# A nanobody against bacterial thiol peroxidase

How does a protein grip a surface made largely of loops, where acidic side chains lie among alanines, glycines and a lysine? Charged groups are costly to strip of water unless they find partners, and small residues offer little to hold. This site on a bacterial thiol peroxidase poses that problem to a nanobody. All structures here are computed, and each change in binding reflects how a structure prediction model rates the mutant's interface, not a measurement.

Target sequence: MLAERFGAVTFKGIPHTVLGSVLQVGDQAPDFVLHANDWRKVTLADTAGKVRLISVVPSLDTGICDAQTRRFNQEATSLGEDVVILTVSADLPYAQRRWCGAAGIDRVQTLSDHMDMNFGDAYGTHIRELRLEQRAIFVVDENDRVTYVAYVPEIAQHPDYDAALAAVRAAAGR

Starting nanobody: EVQLVESGGGVVQPGGSLRLSCVASRITVSETSMAWYRQTPGNQRDWLATIKKSGRLKYADSVKGRFTVSRDNAKNTVYLQMNSLRPEDTALYYCRDQKNDYWGQGTLVTVSS

Co-folded model of the target and the binder:
Amino acid sequence: MLAERFGAVTFKGIPHTVLGSVLQVGDQAPDFVLHANDWRKVTLADTAGKVRLISVVPSLDTGICDAQTRRFNQEATSLGEDVVILTVSADLPYAQRRWCGAAGIDRVQTLSDHMDMNFGDAYGTHIRELRLEQRAIFVVDENDRVTYVAYVPEIAQHPDYDAALAAVRAAAGR
Amino acid sequence: EVQLVESGGGVVQPGGSLRLSCVASRITVSETSMAWYRQTPGNQRDWLATIKKSGRLKYADSVKGRFTVSRDNAKNTVYLQMNSLRPEDTALYYCRDQKNDYWGQGTLVTVSS
């Protein structure tokens, strides 16, 4: 039974319900099944052996989500070959593919939770009323442990990019 | 073009040891992060150990203290020393160039009771 966290996020100040339990630093990262732009299934295990920066956005078609994804794509080279950046949203794989092509994004992997919201349910980001993801950032180390968590309480606010990037570097041993 | 060739697999009794080798061509093992993985039938590949470009070592919790990764730059080779082997370690073992995402074809390790 999924937790229902009433008022855990706001959209334009209006409270919404987020499904799933809040993850904490030290937790074992939950698994997921997401779809890549070509509909290939991608799981947590498919990224095994690398530090994962999991960037969760409500939709790539909004300005803040676009900025969040572009910032991490820009930083990807400096993070090194042992880091993978996953951008998760409920957008259809078709929409994510079009966005990636238009934006020239080639360093982050966009992944879709549209089919059943299983990522949002497991990571505690599924906004029930909107069927979108709450903005959030997770860092997961090579042993599948959560080493950084940020849930953004208002959908239209930016996360702390510097804190997230510092956490990635710490997990990668930089 | 790039080739990673694993060797050193075989049949070993529980508690035994094996040393796996991964010989690389068309890449330089000291210029990239090299890693070992294993796979059992019907399961996804499990990460075991990484030797980073810098020489830093990382291990999966499940093998820490039993397995050791190393490299020999002169031979362009990465090794996995496996000690205290258990039946659960039976798998196909792969090496990987993590930068360029190249994989070897694997070497089979069987730990029989």
């Amino acid at each position: 039974m999924l937790a229902e966290r009433f008022g855990a996020v706001t959209f334009k100040g209006i409270p919404h319900t987020v499904l799933g339990s809040v993850l904490q630093v030290g937790d074992q990262a939950p698994d997921f099944v997401l779809h890549a732009n070509d509909w290939r299934k991608v799981t947590l295990a498919d990224t095994a052996g690398k530090v994962r920066l999991i960037s969760v956005v409500p939709s790539l078609d909004t300005g803040i989500c676009d900025a969040q994804t572009r910032r991490f794509n820009q930083e990807a080279t400096s993070l090194g070959e042992d880091v993978v950046i996953l951008t998760v949203s409920a957008d259809l794989p078709y929409a994510q593919r079009r966005w990636c092509g238009a934006a020239g994004i080639d360093r982050v992997q966009t992944l879709s939770d549209h089919m059943d919201m299983n990522f949002g349910d497991a990571y505690g980001t599924h906004i029930r009323e909107l069927r979108l993801e709450q903005r959030a950032i997770f860092v997961v180390d090579e042993n599948d442990r959560v080493t950084y968590v940020a849930y953004v309480p208002e959908i239209a606010q930016h996360p702390d990019y510097d804190a997230a990037l510092a956490a990635v570097r710490a997990a990668a041993g930089r | 073009e790039v080739q990673l060739v694993e060797s050193g697999g075989g049949v070993v009794q529980p508690g035994g040891s094996l040393r796996l080798s991964c010989v690389a061509s068309r890449i330089t093992v000291s210029e990239t992060s090299m890693a070992w993985y294993r796979q059992t039938p019907g399961n996804q590949r499990d990460w075991l150990a990484t030797i980073k470009k810098s020489g830093r070592l990382k291990y999966a919790d499940s093998v820490k203290g039993r397995f050791t990764v190393s490299r020999d730059n002169a031979k362009n080779t990465v090794y996995l020393q496996m000690n205290s082997l258990r039946p659960e370690d039976t798998a196909l073992y792969y090496c990987r160039d993590q930068k360029n995402d190249y994989w070897g074809q694997g070497t089979l390790v069987t730990v029989s009771s």

Residues are numbered sequentially along each chain, not by an antibody scheme. Each mutant is made from the best design so far, the incumbent, and compared with it. Replacements are always in the nanobody.

## CDR1 and the target's Glu81

What does S33I do in CDR1, where Ser33 lies against the target's Glu81 and hydrogen-bonds to it through both side chain and backbone?

The mutant ranks far worse, and the model cannot place it on the target with confidence. A bulky, nonpolar isoleucine probably fits poorly so near a carboxylate.

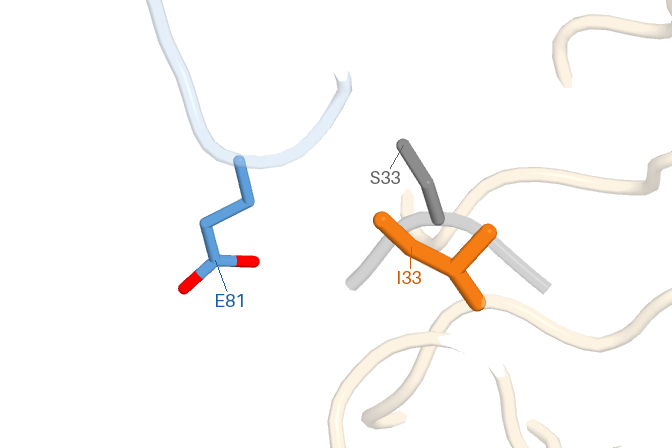
S33I beside the target's Glu81, with the old side chain gray, the new one orange and target residues blue. Throughout, dashed lines are the polar contacts of just the one model drawn; only those that persist from model to model count as bonds in the text.

What if Ser33 and its bonds to Glu81 give way to aspartate instead, S33D, while T32V replaces a threonine that only grazes that target residue?

The prediction is about level, so the starting design stays. Val32 has no lasting contact, and Asp33 sits near the like charge of the target's Asp82. The serine's bonds seem dispensable here, perhaps because aspartate is still small and polar.

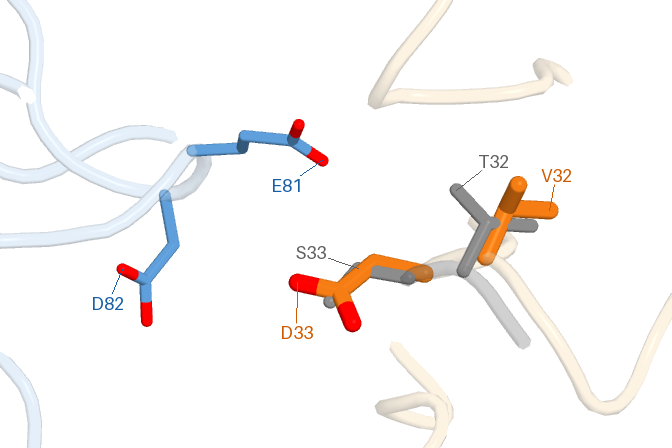
S33D and T32V with the target's Glu81 and Asp82.

## The basic side chains of CDR2 and CDR3

Lys52 in CDR2 forms a salt bridge with the target's Asp82 and bonds to the backbone of Ala172, though it lies near the positive Arg174. Arg96 in CDR3 faces a like charge in the target's Lys50. How does K52A with R96I fare?

It underperforms in silico. The nanobody docks differently, with Ala52 making no steady contact and Ile96 just brushing the target's Arg145. Losing the salt bridge is a plausible cause, but the replacements are not separated.

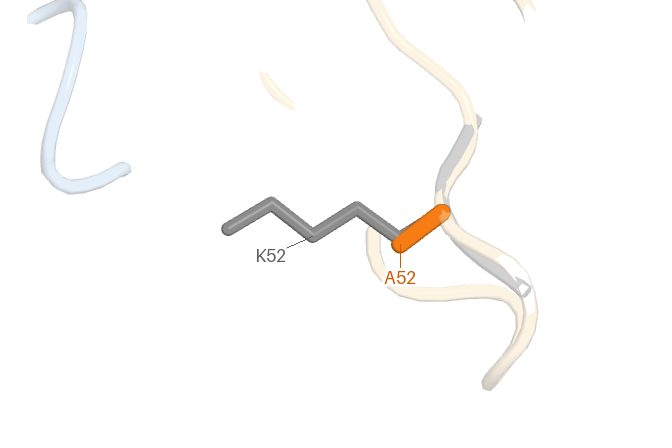
K52A with the two designs superimposed and no target residue near enough to draw.

Lys99 in CDR3 rests against the target's Glu81. What follows from K99L?

This mutant comes out behind in the prediction. Leu99 still lies against Glu81, while the nanobody's Lys58 stops packing on the target's Glu142. A positive charge may suit this acidic neighborhood even without a salt bridge.

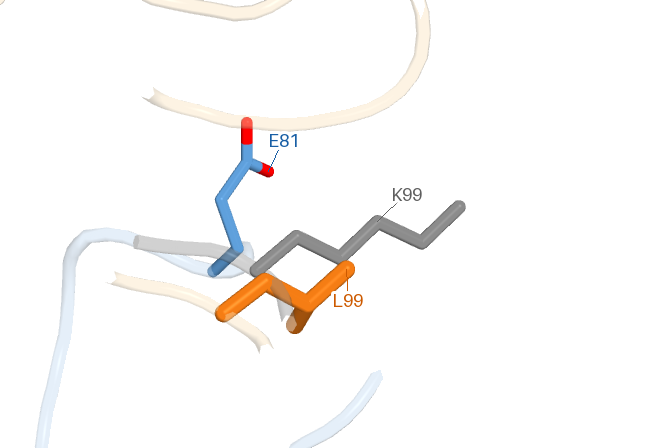
K99L next to the target's Glu81.

Lys58 in CDR2 packs against the target's Glu142, pairs with its charge and bonds to the backbone of Ala171. What happens with K58N, alongside T32H at the fringe of Glu81?

The calculation finds little to choose between mutant and incumbent. Asn58 keeps a hydrogen bond to Glu142, and His32 remains peripheral. Elsewhere, the nanobody's Lys53 gains a salt bridge to Glu81 and Gln98 packs on the target's Lys50, while Ser33 loses its side-chain bond and the nanobody's Asp97 nears Glu81. Gains and losses may cancel.

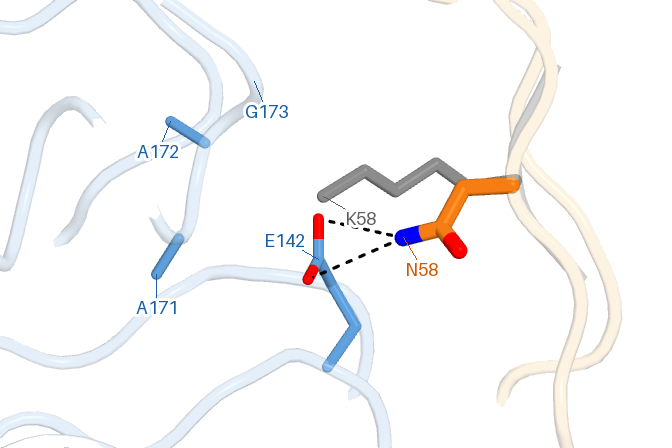
K58N among the target's Glu142, Ala171, Ala172 and Gly173.

How does R96T alone fare, given that Arg96 lies close to the target's positive Lys50?

It ranks about the same. Thr96 has no stable contact, and the nanobody's Asp61 adds a hydrogen bond to the target's Asn143. The repulsion is probably mild, which also points to Lys52 as the likelier source of the loss with K52A and R96I.

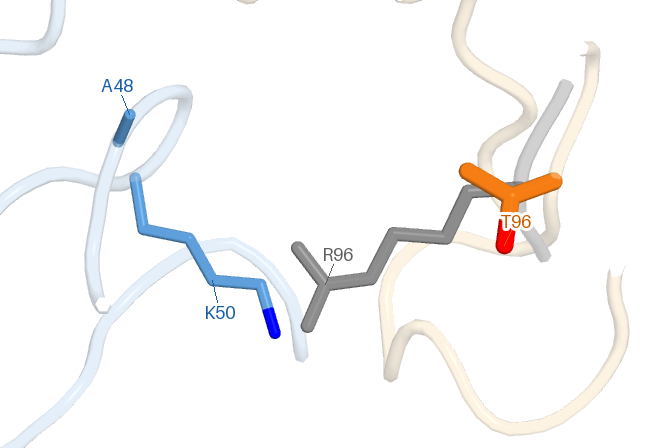
R96T near the target's Ala48 and Lys50.

## CDR2 and the loops around it

Tyr59 in CDR2 bonds to the target's Asn143 through its backbone. What is the effect of Y59S?

The score hardly moves, and the incumbent stays. Ser59 only skims Asn143, so neither the ring nor that bond appears to contribute much.

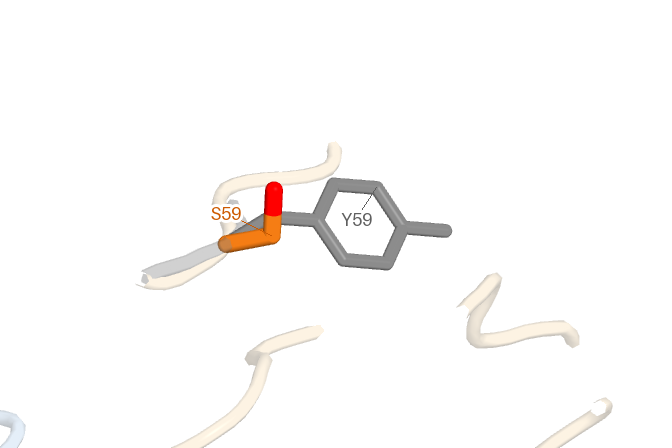
Y59S, with no target residue close enough to be drawn.

What comes of S33T with K52S, which alters both the serine bonded to the target's Glu81 and the lysine that reaches Asp82 and Ala172?

The pair is strongly disfavored by the calculation, with no reliable docking. Serine is too short and uncharged to stand in for Lys52, a likely cause, although threonine's extra methyl could also matter.

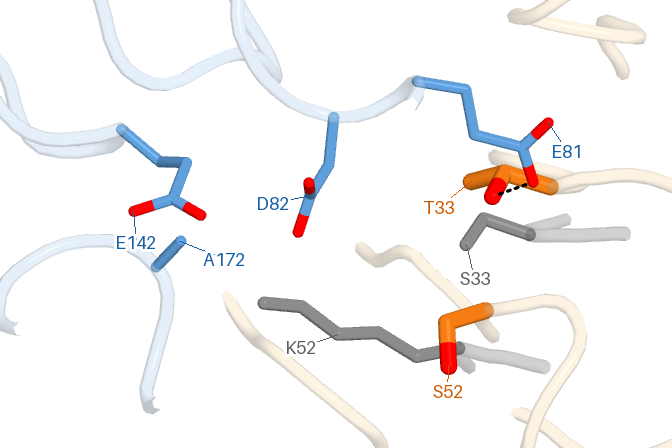
S33T and K52S with the target's Glu81, Asp82, Glu142 and Ala172.

Arg56 in CDR2 makes only glancing contact with the target's Gly173, and Tyr59 has its backbone bond to Asn143. How do R56K and Y59I perform together?

They rank better, and this mutant becomes the incumbent. Lys56 hydrogen-bonds to the backbone of Gly173, while Ile59 is scarcely in touch with Asn143. The framework's Tyr37 gains packing on the target's Gly49, and Lys58 loses its packing on Glu142. The new bond is a reasonable explanation, but neither replacement is tested alone.

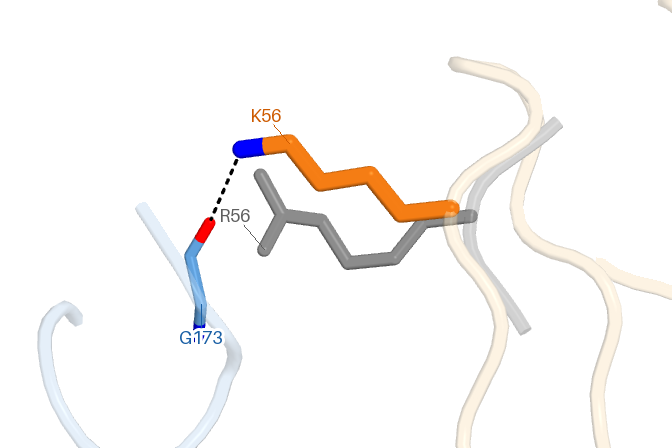
R56K beside the target's Gly173.

## The Lys50 and Glu81 side and its neighbors

On this incumbent, what results from S33T at the serine bonded to the target's Glu81, plus R96Q at the arginine facing Lys50?

The two designs are roughly tied in silico, and neither replacement is kept. Thr33 reproduces the serine's contacts, and Gln96 makes no steady ones. Ile59 gains a backbone bond to the target's Asn143, while Lys52 moves off Ala172 and Arg174 and Tyr37 off Gly49. Since threonine is tolerated here, K52S looks more responsible for the earlier loss, though the background differs.

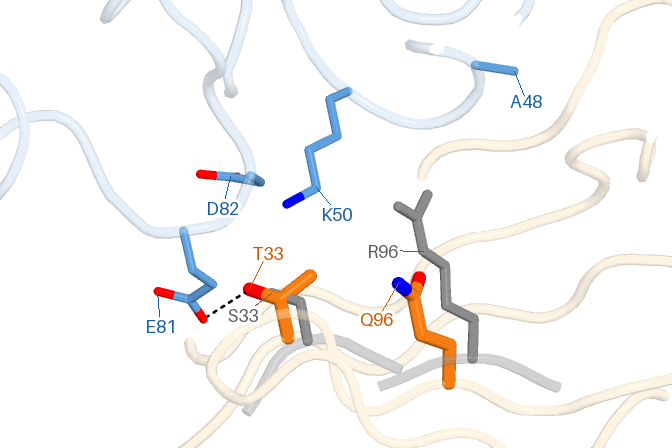
S33T and R96Q with the target's Ala48, Lys50, Glu81 and Asp82.

Lys58 now bonds to the target's Glu142 and Ala171, and Lys99 lies on Glu81. What is predicted for K58N with K99W?

The mutant is far inferior by the score and has no dependable binding mode. Asn58 was tolerated before and Leu99 was not, so suspicion falls on the large, uncharged tryptophan. Removing both positive charges may compound the damage.

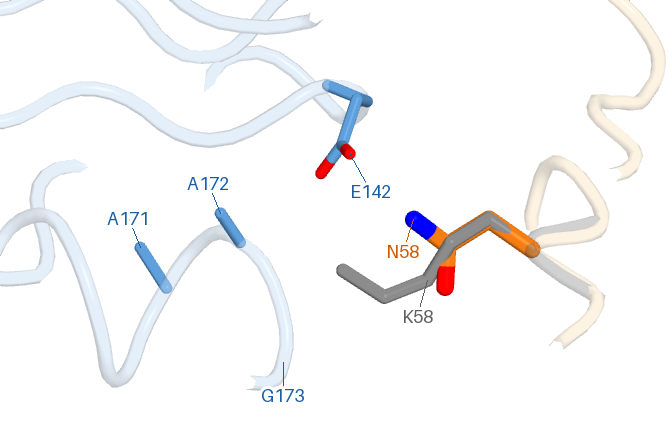
K58N overlaid on the incumbent's pose, with the target's Glu142, Ala171, Ala172 and Gly173.

Gln98 in CDR3 bonds to the backbone of the target's Gly49 and, through its own backbone, to Lys50. Lys53 in CDR2 lightly touches Glu81. Where do K53Y and Q98R leave the design?

It falls far behind in the prediction, and the model settles on no convincing complex. Arg98 might be repelled by Lys50, and Tyr53 removes a positive charge near Glu81. Either or both could be responsible.

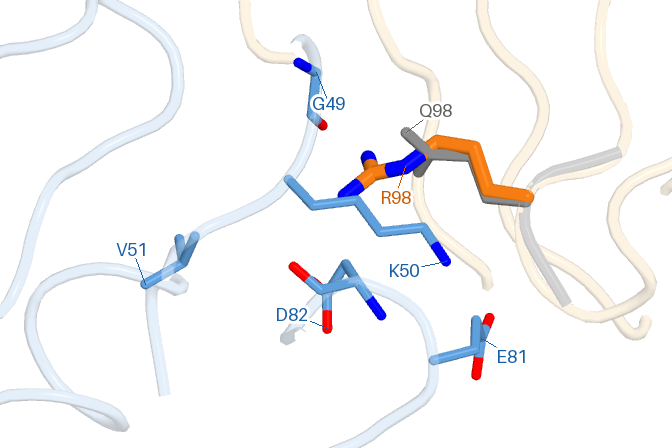
Q98R overlaid on the incumbent's pose, with the target's Gly49, Lys50, Val51, Glu81 and Asp82.

What about Q98F at that glutamine bonded to Gly49 and Lys50, together with E31D at a CDR1 residue with no regular target contact?

This mutant outperforms the incumbent in silico and takes its place. Phe98 spreads across the target's Gly49, Lys50, Glu81 and Asp82, although Tyr37 no longer packs on Gly49, nor Lys99 on Glu81. A flat ring can cover glycine backbone and the carbon stems of charged residues. That probably explains the gain, since Asp31 stays out of contact, but Q98F is not isolated.

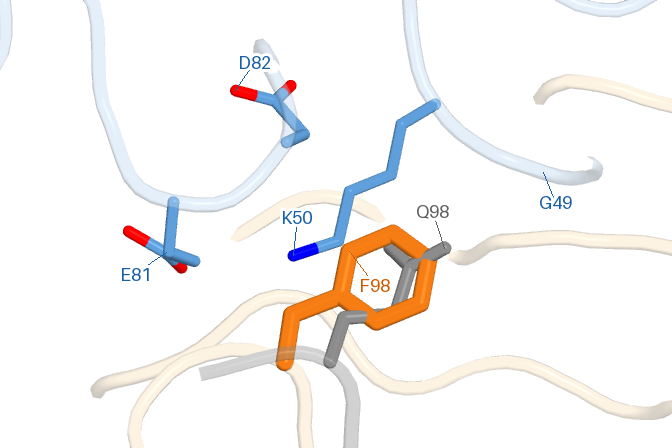
Q98F with the target's Gly49, Lys50, Glu81 and Asp82.

Thr32 still only grazes the target's Glu81. What does T32Y change?

The ranking is essentially unchanged, and the threonine is retained. Tyr32 is just as marginal, while the nanobody's Lys56 gains packing on the target's Gly173. Like valine and histidine before it, tyrosine seems to find little to hold here.

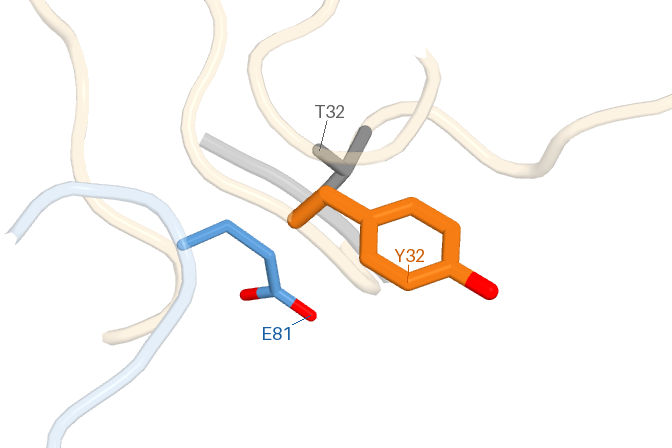
T32Y near the target's Glu81.

## Asp82, Glu142 and the target's C-terminal end

Lys52 now bridges the target's Asp82 and Glu142 and bonds to the Ala172 backbone, while Phe98 covers the patch from Gly49 to Asp82. How does K52R with F98P rank?

It ranks far worse, with no trustworthy placement. Proline removes the ring and constrains the CDR3 backbone, and arginine may be too bulky for the lysine's niche. Their shares of the loss cannot be told apart.

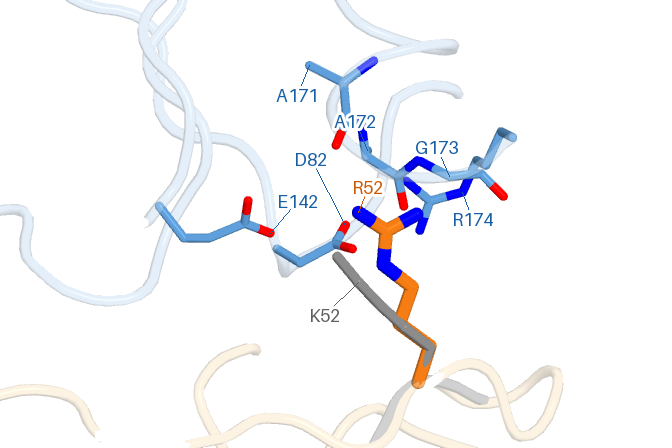
K52R overlaid on the incumbent's pose, with the target's Asp82, Glu142 and Ala171 to Arg174.

Lys58 again packs on the target's Glu142, forms a salt bridge with it and bonds to the Ala171 backbone. What does K58R bring?

The calculation favors it, making it the incumbent. Arg58 keeps the same contacts, and Ile59 gains a backbone bond to the target's Asn143. That bond has appeared before without benefit, so the contacts do not fully explain the gain. Arginine's broad guanidinium group may engage the carboxylate and backbone with better geometry.

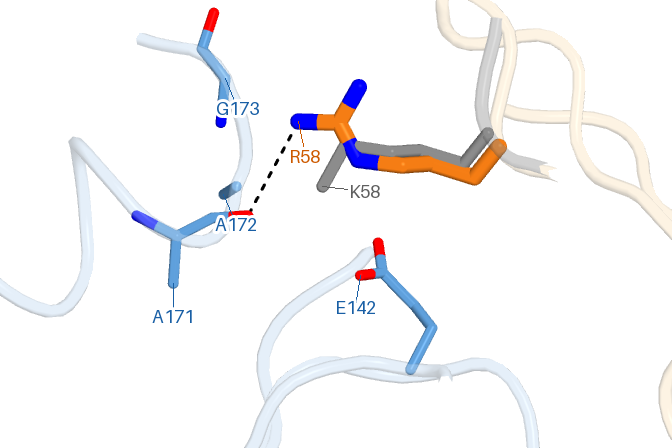
K58R with the target's Glu142, Ala171, Ala172 and Gly173.

## What this target wants

The best design overall carries E31D, R56K, K58R, Y59I and Q98F. It ranks far better than the start, with a confidently predicted interface.

Final nanobody: EVQLVESGGGVVQPGGSLRLSCVASRITVSDTSMAWYRQTPGNQRDWLATIKKSGKLRIADSVKGRFTVSRDNAKNTVYLQMNSLRPEDTALYYCRDFKNDYWGQGTLVTVSS

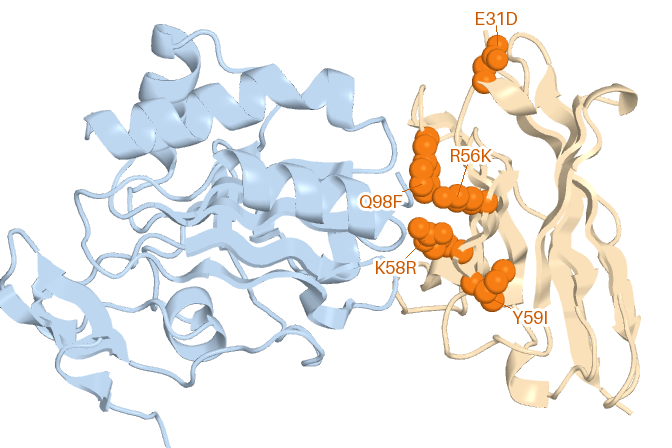
The final complex, with the target pale blue, the nanobody pale orange and side chains that differ from the start as orange spheres.

The predictions favor a positively charged CDR2 that reaches both carboxylates and exposed backbone. Lys52 links the target's Asp82, Glu142 and Ala172, Arg58 engages Glu142 and Ala171, Lys56 bonds to Gly173, and Lys53 pairs with Glu81. They also favor phenylalanine at nanobody position 98, lying across the target's Gly49, Lys50, Glu81 and Asp82, a small polar residue at 33, and lysine at 99.

The framework contributes too, though it is never varied: Tyr37 and Trp47 meet the target's Ala48, Trp47 also covers Gly49 and Glu142, Gln44 bonds to Asp46, and Asp61 to Asn143. Nanobody positions 32, 59 and 96 appear permissive.

The calculations argue against isoleucine at 33 and hydrophobic residues at 99. Replacing Lys52 or Lys53, or placing arginine or proline at 98, also looks risky, although that evidence comes only from paired replacements.